The starting design is an antibody Fv set against a MmcQ/YjbR family DNA-binding protein from Bacteroidales.

Target sequence: MNIEEFREYCLSMDGVTEKTPFGKFARRYDSILVFYILDHMFCFVDMDDFTSVTVKSTPEEIAEIRNRHLSVSNPLNQSLRHWIQLNLNGDIPDPEIYTLVQRAYTLVQSKYTPKKNP

Starting design: VH: QVQLQQSGPRLVRPSQTLSLTCAISGDSVSSTSSLWSWIRQSPSRGLEWLGRTYYDSRWTNDYAVSVKSRITVNPDTSRNQFTLQLNSVTPEDTALYYCARTGTGKTPSAGAFDYWGQGTLVTVSS VL: QSALTQPASVSGSPGQSITISCTGTSSNIGLLDRVSWYQQHPDKAPKVLLYEVSKRPSGVSSRFSGSKSGNTASLTISGLQAEDQADYHCSSLDVDAKYVFGGGTKLTVL

Computed backbone of the complex, before any changes:
């Protein structure tokens, strides 16, 4: 997949917006494109070096992904409990990457959707 | 050498508006490399960032969620200063108020508050 | 309550090393390297010691060093000196470009 295909996929999901929010205060983050649902981040990529996709997840799911795949990294070289970097063109098929992006969207959407009154 | 000189009232009654001014020398309030913030300090809450103004193709303001409904930060390019207005103050707004500068990602100490005013003690009492 | 958690106080003897922790979340400390540290002596404005986790501005002693692991940033002061007795504040620029501060740590030099 290329960056335009990936961007179009993310924006096709209801309520998704995108920004480049990090570069004002640190040049090394100038090219980070962030996707949001309900004003919360669920996914980000580097537009100038589209070699990976980083997604929001759970510690349990991250452990399962790391057990099944070698093509994973710490996002921005940070050891985080709820984020995982999925490296492109490795041992993760593109359909699985899209599935994990969709799960990230759903995870964040469900967390921040207002609860109905009982 | 950048210097920030503060002025403004020291005693404010509840429900009134707090107004403070920060005069800048050695830099311009309209510099595209600088952002201008207000920060307050109290014994019970420590340091608290309130908001900022800066110029990037247009004047932009960002405010802390806790004060967003009550705060305004404005530049004054003709006097090379910026101001804080905080409406509807309560005794919980009692603090030492600082103005401070942040440099952009293209400057030394980017993202940190590298120059501070001397502080203005503000008391809100009935 | 402060968005970042620091110990209220730490102490050390001259010549020792001490470390002050600053714990937050993935959105304010963990994901991005935008942590700063400030030293504040009594009746003075804070002075920046470190920015971007570990970088020192010109004029700051190399005895001050910084690191980050997960959601915890650390300031280490080596070769502790009497003039290091001050308040120390951590700060972070979060993913929404808003600043948060720790509650501050009073360092006593014994």
């Amino acid at each position: 997949m290329n960056i335009e295909e990936f961007r179009e996929y993310c924006l096709s999901m209801d309520g998704v917006t995108e920004k480049t929010p990090f570069g004002k205060f640190a040049r090394r983050y100038d090219s980070i494109l962030v996707f949001y649902i309900l004003d919360h981040m669920f996914c980000f990529v580097d537009m100038d070096d589209f070699t990976s996709v980083t997604v929001k997840s759970t510690p349990e799911e991250i452990a399962e992904i790391r057990n099944r795949h070698l093509s994973v990294s710490n996002p921005l070289n940070q050891s985080l409990r709820h984020w995982i970097q999925l490296n492109l063109n490795g041992d993760i098929p593109d359909p699985e990457i899209y599935t994990l992006v969709q799960r990230a969207y759903t995870l964040v959407q469900s967390k921040y959707t207002p609860k109905k009154n009982p | 050498q950048v210097q920030l000189q503060q002025s403004g009232p020291r005693l404010v009654r509840p429900s009134q508006t707090l107004s403070l001014t920060c005069a800048i020398s050695g830099d311009s309030v309209s510099s595209t490399s600088s952002l201008w913030s207000w920060i307050r300090q109290s014994p019970s809450r420590g340091l608290e960032w309130l908001g900022r103004t800066y110029y990037d193709s247009r004047w932009t303001n960002d405010y802390a969620v806790s004060v967003k409904s009550r705060i305004t930060v404005n530049p004054d390019t003709s006097r090379n200063q910026f101001t804080l207005q905080l409406n509807s103050v309560t005794p919980e707004d009692t603090a030492l108020y600082y103005c401070a500068r942040t440099g952009t990602g293209k400057t030394p100490s980017a993202g940190a508050f590298d120059y501070w005013g001397q502080g203005t003690l503000v008391t809100v009492s009935s | 309550q402060s968005a970042l958690t620091q110990p209220a106080s730490v102490s050390g003897s001259p010549g020792q090393s001490i470390t002050i922790s600053c714990t937050g979340t993935s959105s304010n400390i963990g994901l991005l390297d935008r942590v700063s540290w400030y030293q504040q002596h009594p009746d003075k404005a804070p002075k920046v010691l470190l920015y971007e986790v570990s970088k020192r501005p010109s004029g700051v002693s190399s005895r001050f060093s910084g690191s980050k692991s997960g959601n915890t940033a650390s300031l280490t002061i080596s070769g502790l000196q009497a003039e290091d007795q001050a308040d120390y504040h951590c700060s972070s620029l979060d993913v929404d470009a808003k600043y948060v501060f720790g509650g501050g740590t009073k360092l006593t030099v014994l």

Binder residues carry a VH or VL prefix, and all others belong to the target. Numbering runs sequentially along each chain. Structures and binding changes alike are computed predictions, with nothing measured at the bench.

Both chains meet a helical stretch of the target at K24 and F25. VH L35, VH R52, VH T102 and VL L93 surround F25, while VH Y54 and VH D56 lie against K24, the latter forming a salt bridge. In the target's loops, VL L32 touches F22 and Y29, and VL D33 pairs with R28 and hydrogen-bonds to Y29 and Q78. Each candidate is built on and compared with the template, meaning the best design so far.

## Candidate 1

Is this binder improved by VL V95W?

Result: It appears not; predicted binding worsens. The valine, in CDR-L3, rests against F22 and M41. With tryptophan there is no reliable model of the complex, so crowding by the larger ring is only a possibility.

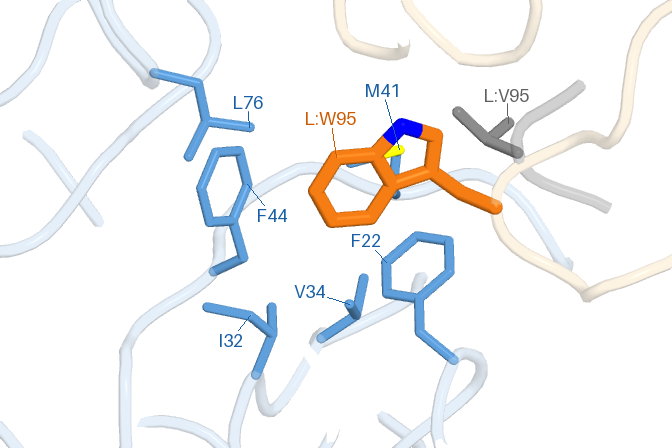
VL V95W near target F22, M41 and F44, with the old side chain gray, the new one orange and target residues blue. Each close-up shows one of several predicted models, with close polar atoms joined by dashes; the text counts only contacts that most of the models share.

## Candidate 2

Does binding rise after VL V95E?

Result: Yes, it is predicted to rise. Glutamate keeps the contact with M41, trades F22 for H40, and forms hydrogen bonds with Y36, H40 and the M41 backbone. These strand residues seem to offer polar partners that valine leaves unused. Elsewhere, VH T32 and VH T104 reach K24, while VH T102 leaves F25. This candidate becomes the template.

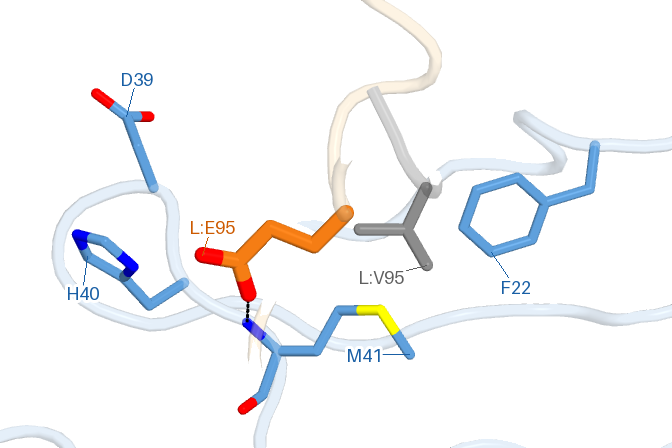
VL V95E beside target F22, D39, H40 and M41.

## Candidate 3

Before VH L35Q/VL L31V goes on the order sheet, does it hurt binding?

Result: Yes, predicted binding suffers badly. In the template, VH L35 touches F25 and VL L31 touches M41 and W83. The candidate cannot be placed with confidence. Making one leucine polar and shortening the other may weaken hydrophobic packing, but their effects cannot be separated.

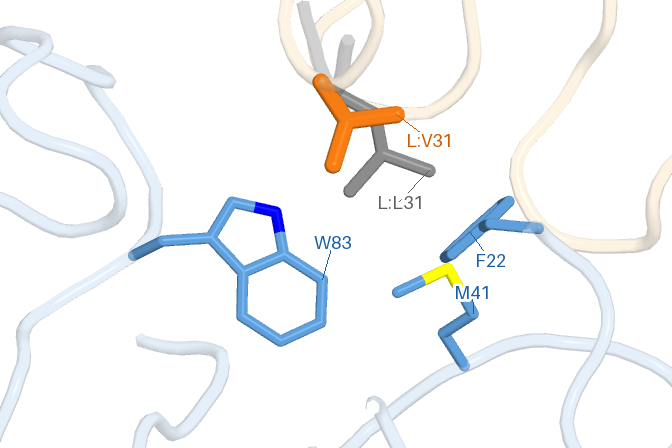
VL L31V with target F22, M41 and W83.

## Candidate 4

Should VL E95I/VL Y99L be avoided?

Result: Yes, computed binding drops sharply. Isoleucine cannot make the side-chain hydrogen bonds of VL E95, and leucine removes the ring that VL Y99 sets against F25. Either loss could matter, and no dependable structure emerges to distinguish them.

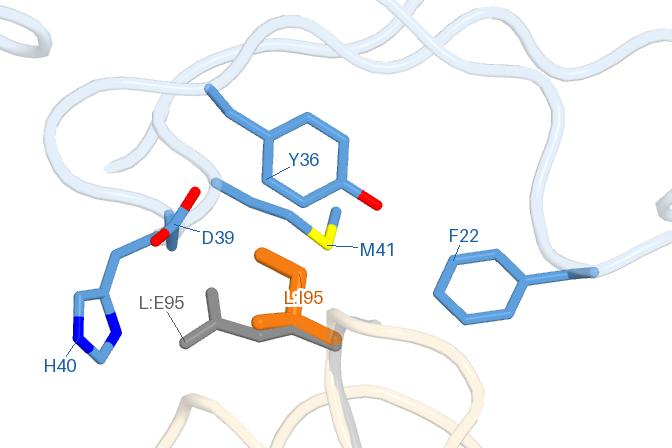
VL E95I, laid onto the earlier design's pose, near target Y36, H40 and M41.

## Candidate 5

Quick sanity check on VH T104W: gain, loss, or wash?

Result: A large predicted loss. The small threonine in CDR-H3 lies against K24. Tryptophan may be too bulky so close to the helix, although its own contacts cannot be established.

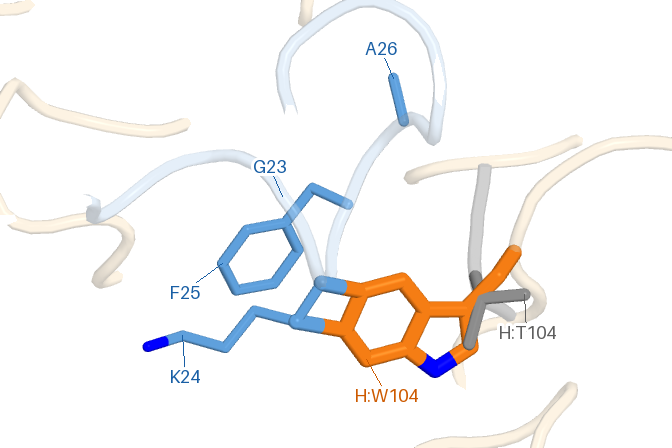
VH T104W beside target G23, K24, F25 and A26.

## Candidate 6

True or false: does VH T104Y/VL E95I bind less tightly than the template?

Result: True, it is expected to bind far less tightly. An aromatic ring again replaces the threonine at K24, and the glutamate that bonds to the target's strand residues is again removed. No trustworthy pose results. Both replacements are suspect, but neither is tested alone.

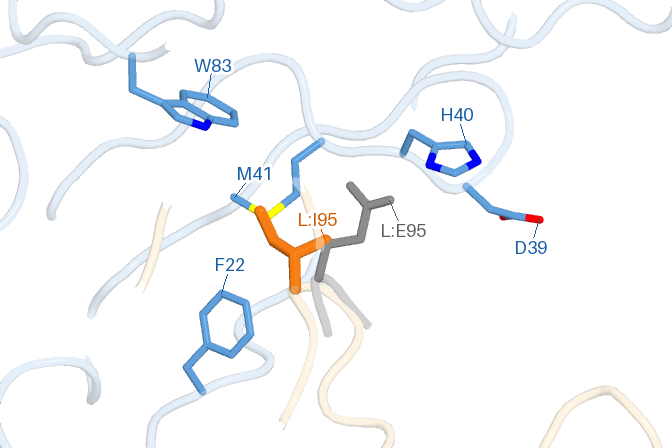
VL E95I, overlaid on the earlier design's pose, with target F22, H40, M41 and W83.

## Candidate 7

Is the binder improved by VH T102Y?

Result: It appears so; predicted binding strengthens. The threonine has no lasting contact in this template, and tyrosine only grazes F25. VH Y54 gains contact with F25 and VL S26 bonds to W83, while VH G105 and VL R34 lose hydrogen bonds to the helix. The benefit may come from this wider resettling, since the direct contact explains little. The replacement joins VL E95 in the template.

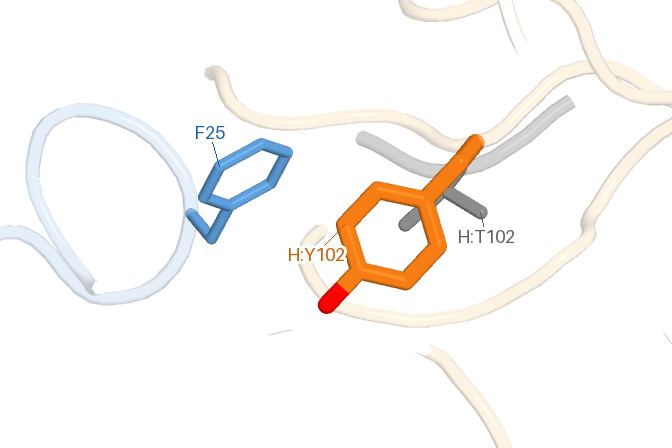
VH T102Y next to target F25.

## Candidate 8

Does binding rise after VL R34I/VL Y99W?

Result: Yes, modelled binding rises. VL R34 touches A26 but puts a positive charge near R28. Isoleucine removes that charge and nestles against F25, A26 and Y29. VL W99 reaches F25, which the tyrosine no longer steadily touches. Less repulsion and fuller packing are both plausible causes, and the two replacements enter the template together.

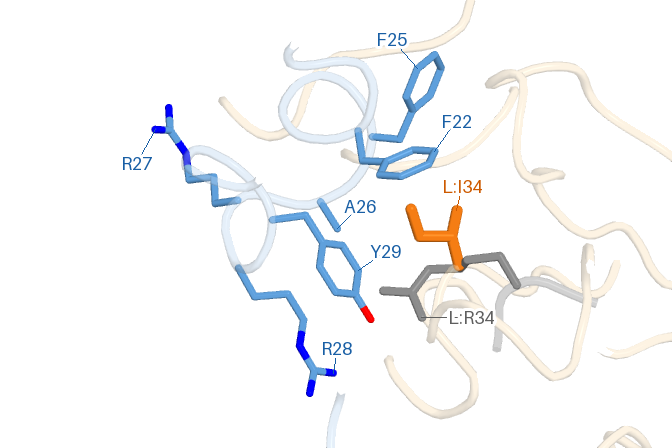
VL R34I among target F25, A26, R28 and Y29.

## Candidate 9

Before VL D94I is ordered, does it hurt binding?

Result: Yes, binding is predicted to suffer. Both side chains merely brush F22, so direct contacts do not explain the drop. Nearby VL A97 loses its contact with F22, which could mean that the aspartate helps shape CDR-L3.

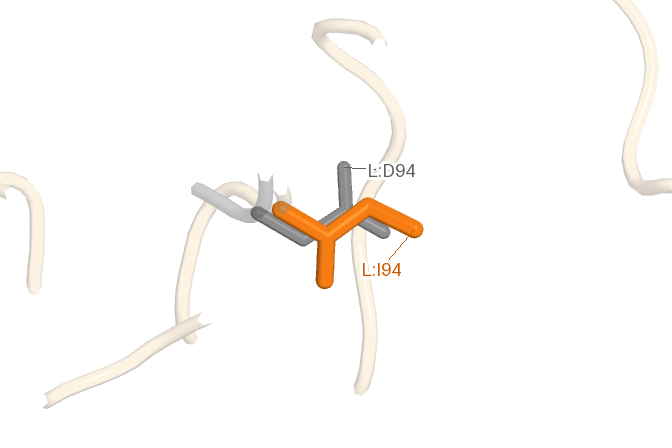
VL D94I, with no target residue close enough to be drawn.

## Candidate 10

Should VH Y102R/VL E95R be avoided?

Result: Yes, predicted binding drops steeply. VH R102 keeps the tyrosine's packing and hydrogen bond with F25. VL R95, however, gives up the bonds to Y36 and M41 and only skims F22 and H40. The salt bridge from VH D56 to K24 also disappears. The contacts point toward the charge reversal at VL 95, though the pair cannot prove it.

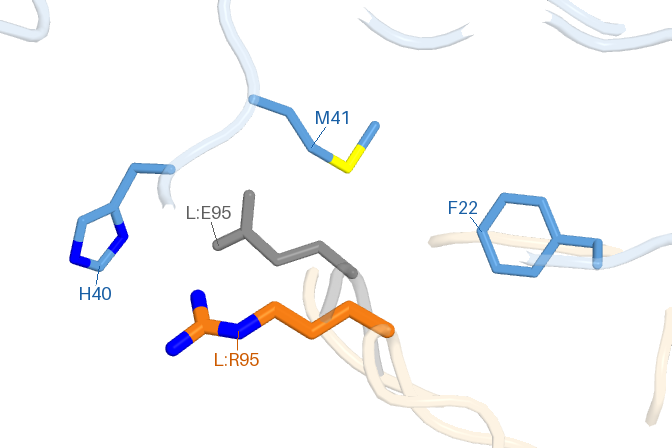
VL E95R near target F22, H40 and M41.

## Candidate 11

Quick check on VH L35F: gain, loss, or wash?

Result: A predicted loss. Leucine and phenylalanine both contact K24 and F25 from CDR-H1. Farther off, VL A97 leaves F22 and VL K68 bonds to Q78. The rigid ring may shift the fit, but the contacts give no clear cause.

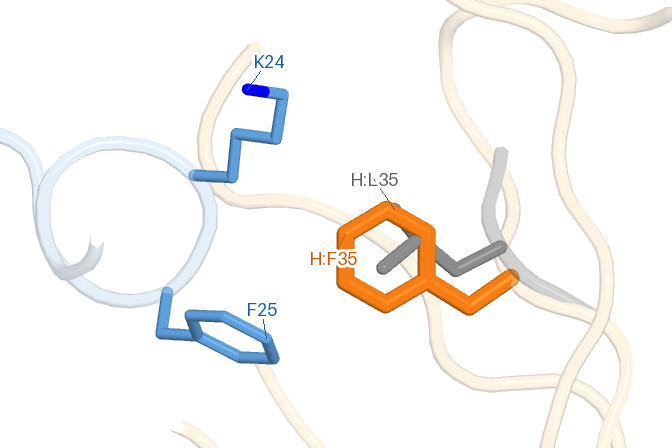
VH L35F beside target K24 and F25.

## Candidate 12

True or false: does VL S26A bind less tightly than the template?

Result: False; computed binding is roughly equal. This CDR-L1 serine has only a glancing contact with L80, and alanine has no steady partner. The hydroxyl seems dispensable here, and the template is unchanged.

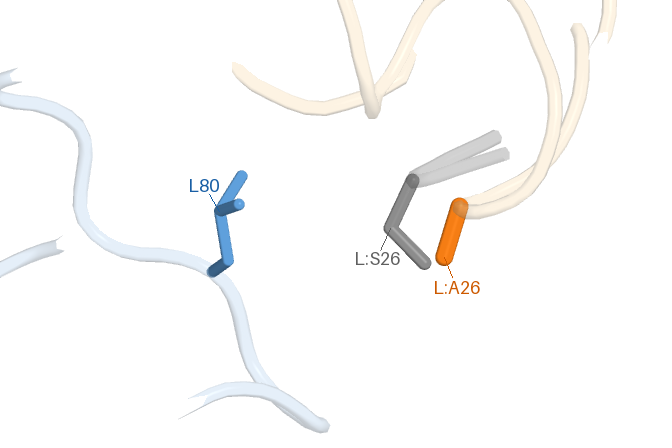
VL S26A near target L80.

## Candidate 13

Is the binder improved by VH Y54V?

Result: It appears not; modelled binding worsens. The tyrosine in CDR-H2 lies against K24, whereas valine makes no stable contact, probably because it is too short. VL A97 also slips off F22.

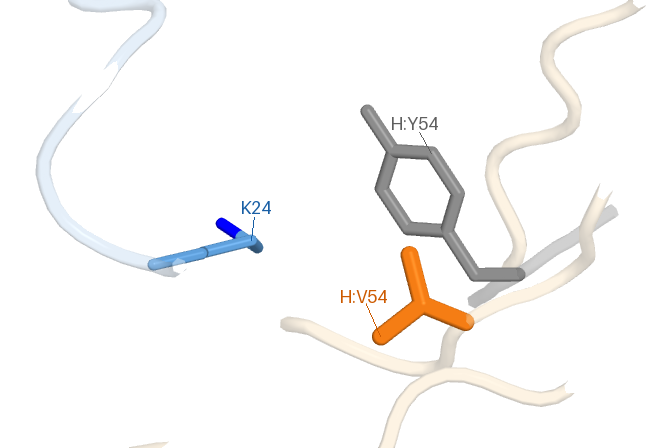
VH Y54V with target K24.

## Candidate 14

Does binding rise after VL I34L?

Result: No, the prediction stays flat. Leucine retains the contacts with F25 and Y29 but loses A26, as does VL E52. A similar aliphatic side chain apparently serves about as well. The template keeps isoleucine.

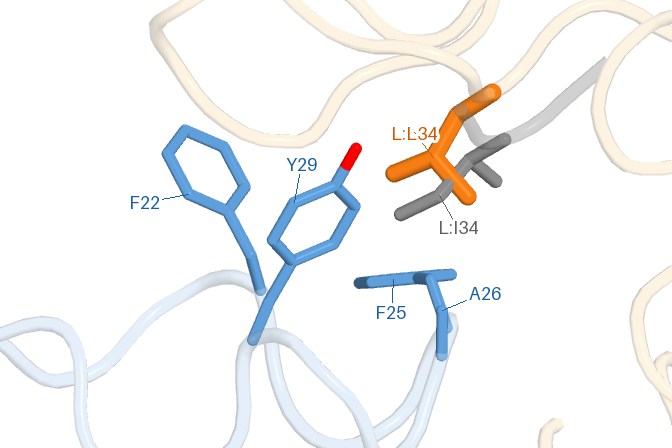
VL I34L among target F22, F25, A26 and Y29.

## Candidate 15

Before VL L32H goes on the order sheet, does it hurt binding?

Result: No, it is predicted to be essentially neutral. Histidine sits against F22 and Y29 as leucine does, suggesting that its flat ring can supply comparable packing despite being more polar. It is not carried forward.

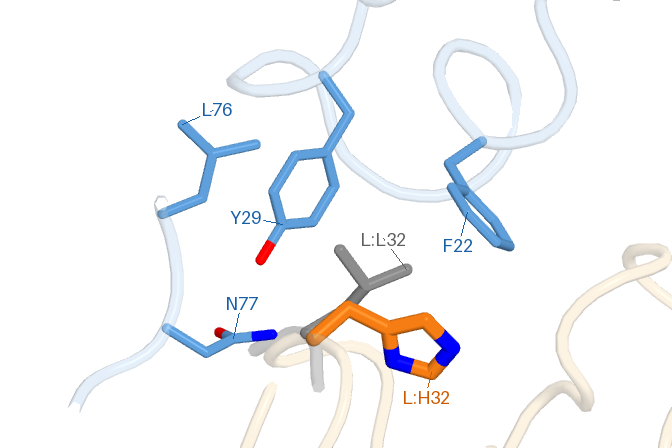
VL L32H near target F22, Y29, L76 and N77.

## Candidate 16

Should VL I34W be avoided?

Result: Yes, expected binding falls a long way. Tryptophan keeps the contacts with F25, A26 and Y29 and adds F22. However, VH D56 loses its packing and salt bridge with K24, and VL L32 leaves Y29. The large ring may gain its own contact at the cost of displacing others.

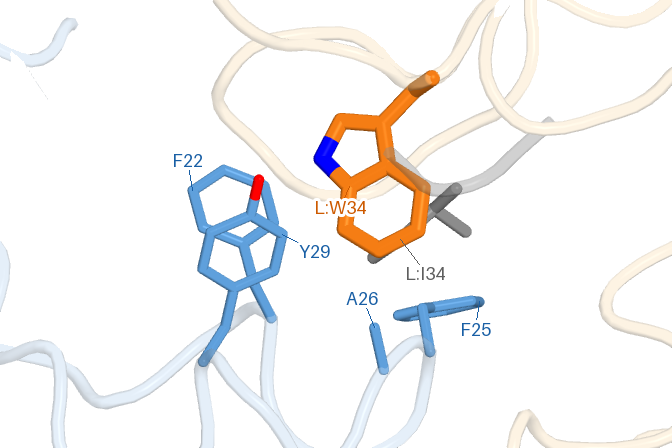
VL I34W with target F22, F25, A26 and Y29.

## Candidate 17

Quick sanity check on VL I34V: gain, loss, or wash?

Result: A predicted wash. Valine still touches Y29 but no longer reaches F25 or A26, which suggests that those contacts are not essential from this position. The template stays as it is.

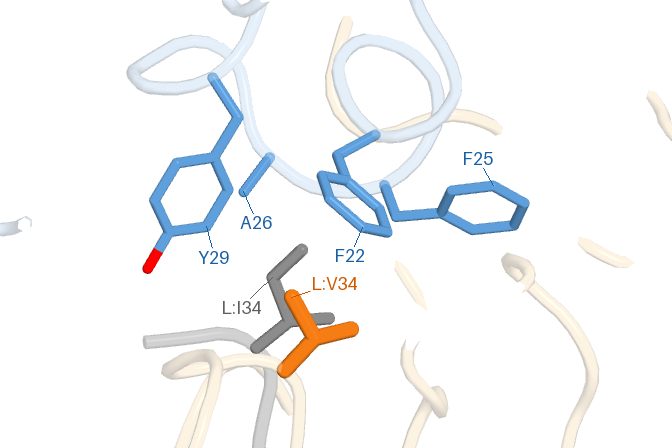
VL I34V beside target F22, F25, A26 and Y29.

## The best design

Candidate 8 is the best overall, with far better predicted binding than the start and a confidently modelled interface. It carries VH T102Y/VL R34I/VL V95E/VL Y99W.

Final design: VH: QVQLQQSGPRLVRPSQTLSLTCAISGDSVSSTSSLWSWIRQSPSRGLEWLGRTYYDSRWTNDYAVSVKSRITVNPDTSRNQFTLQLNSVTPEDTALYYCARYGTGKTPSAGAFDYWGQGTLVTVSS VL: QSALTQPASVSGSPGQSITISCTGTSSNIGLLDIVSWYQQHPDKAPKVLLYEVSKRPSGVSSRFSGSKSGNTASLTISGLQAEDQADYHCSSLDEDAKWVFGGGTKLTVL

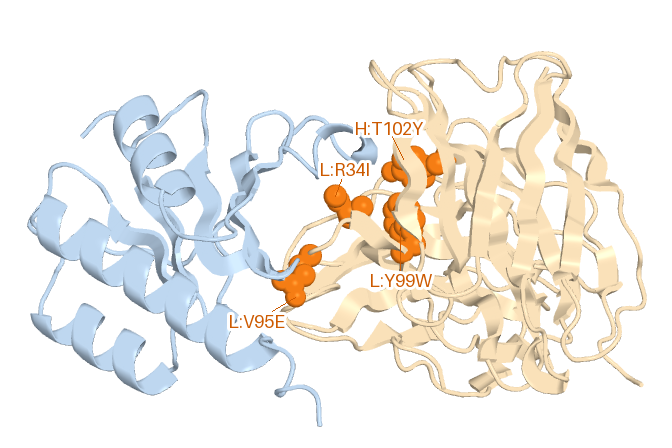
The whole final complex, with the target pale blue, the binder pale orange and side chains that differ from the start as orange spheres.

## What this target wants

The predictions favor a close, largely hydrophobic fit around F25, with leucine at VH 35, tyrosine at VH 102 and tryptophan at VL 99, the last tested only in a pair. At K24, they favor keeping the ring of VH Y54, the salt bridge from VH D56 and the small threonine at VH 104.

Facing Y36 and M41, glutamate is the preferred residue at VL 95, probably for its hydrogen bonds. Near R28 and Y29, the favored designs keep acidic VL D33 and place isoleucine, leucine or valine at VL 34. There is some latitude at VL 26 and VL 32, which tolerate alanine and histidine respectively.

The predictions argue against tryptophan at VL 34, VL 95 or VH 104, phenylalanine at VH 35, and isoleucine at VL 94. Positive charge at VL 34 or VL 95 also looks unfavorable, although that evidence comes from paired replacements.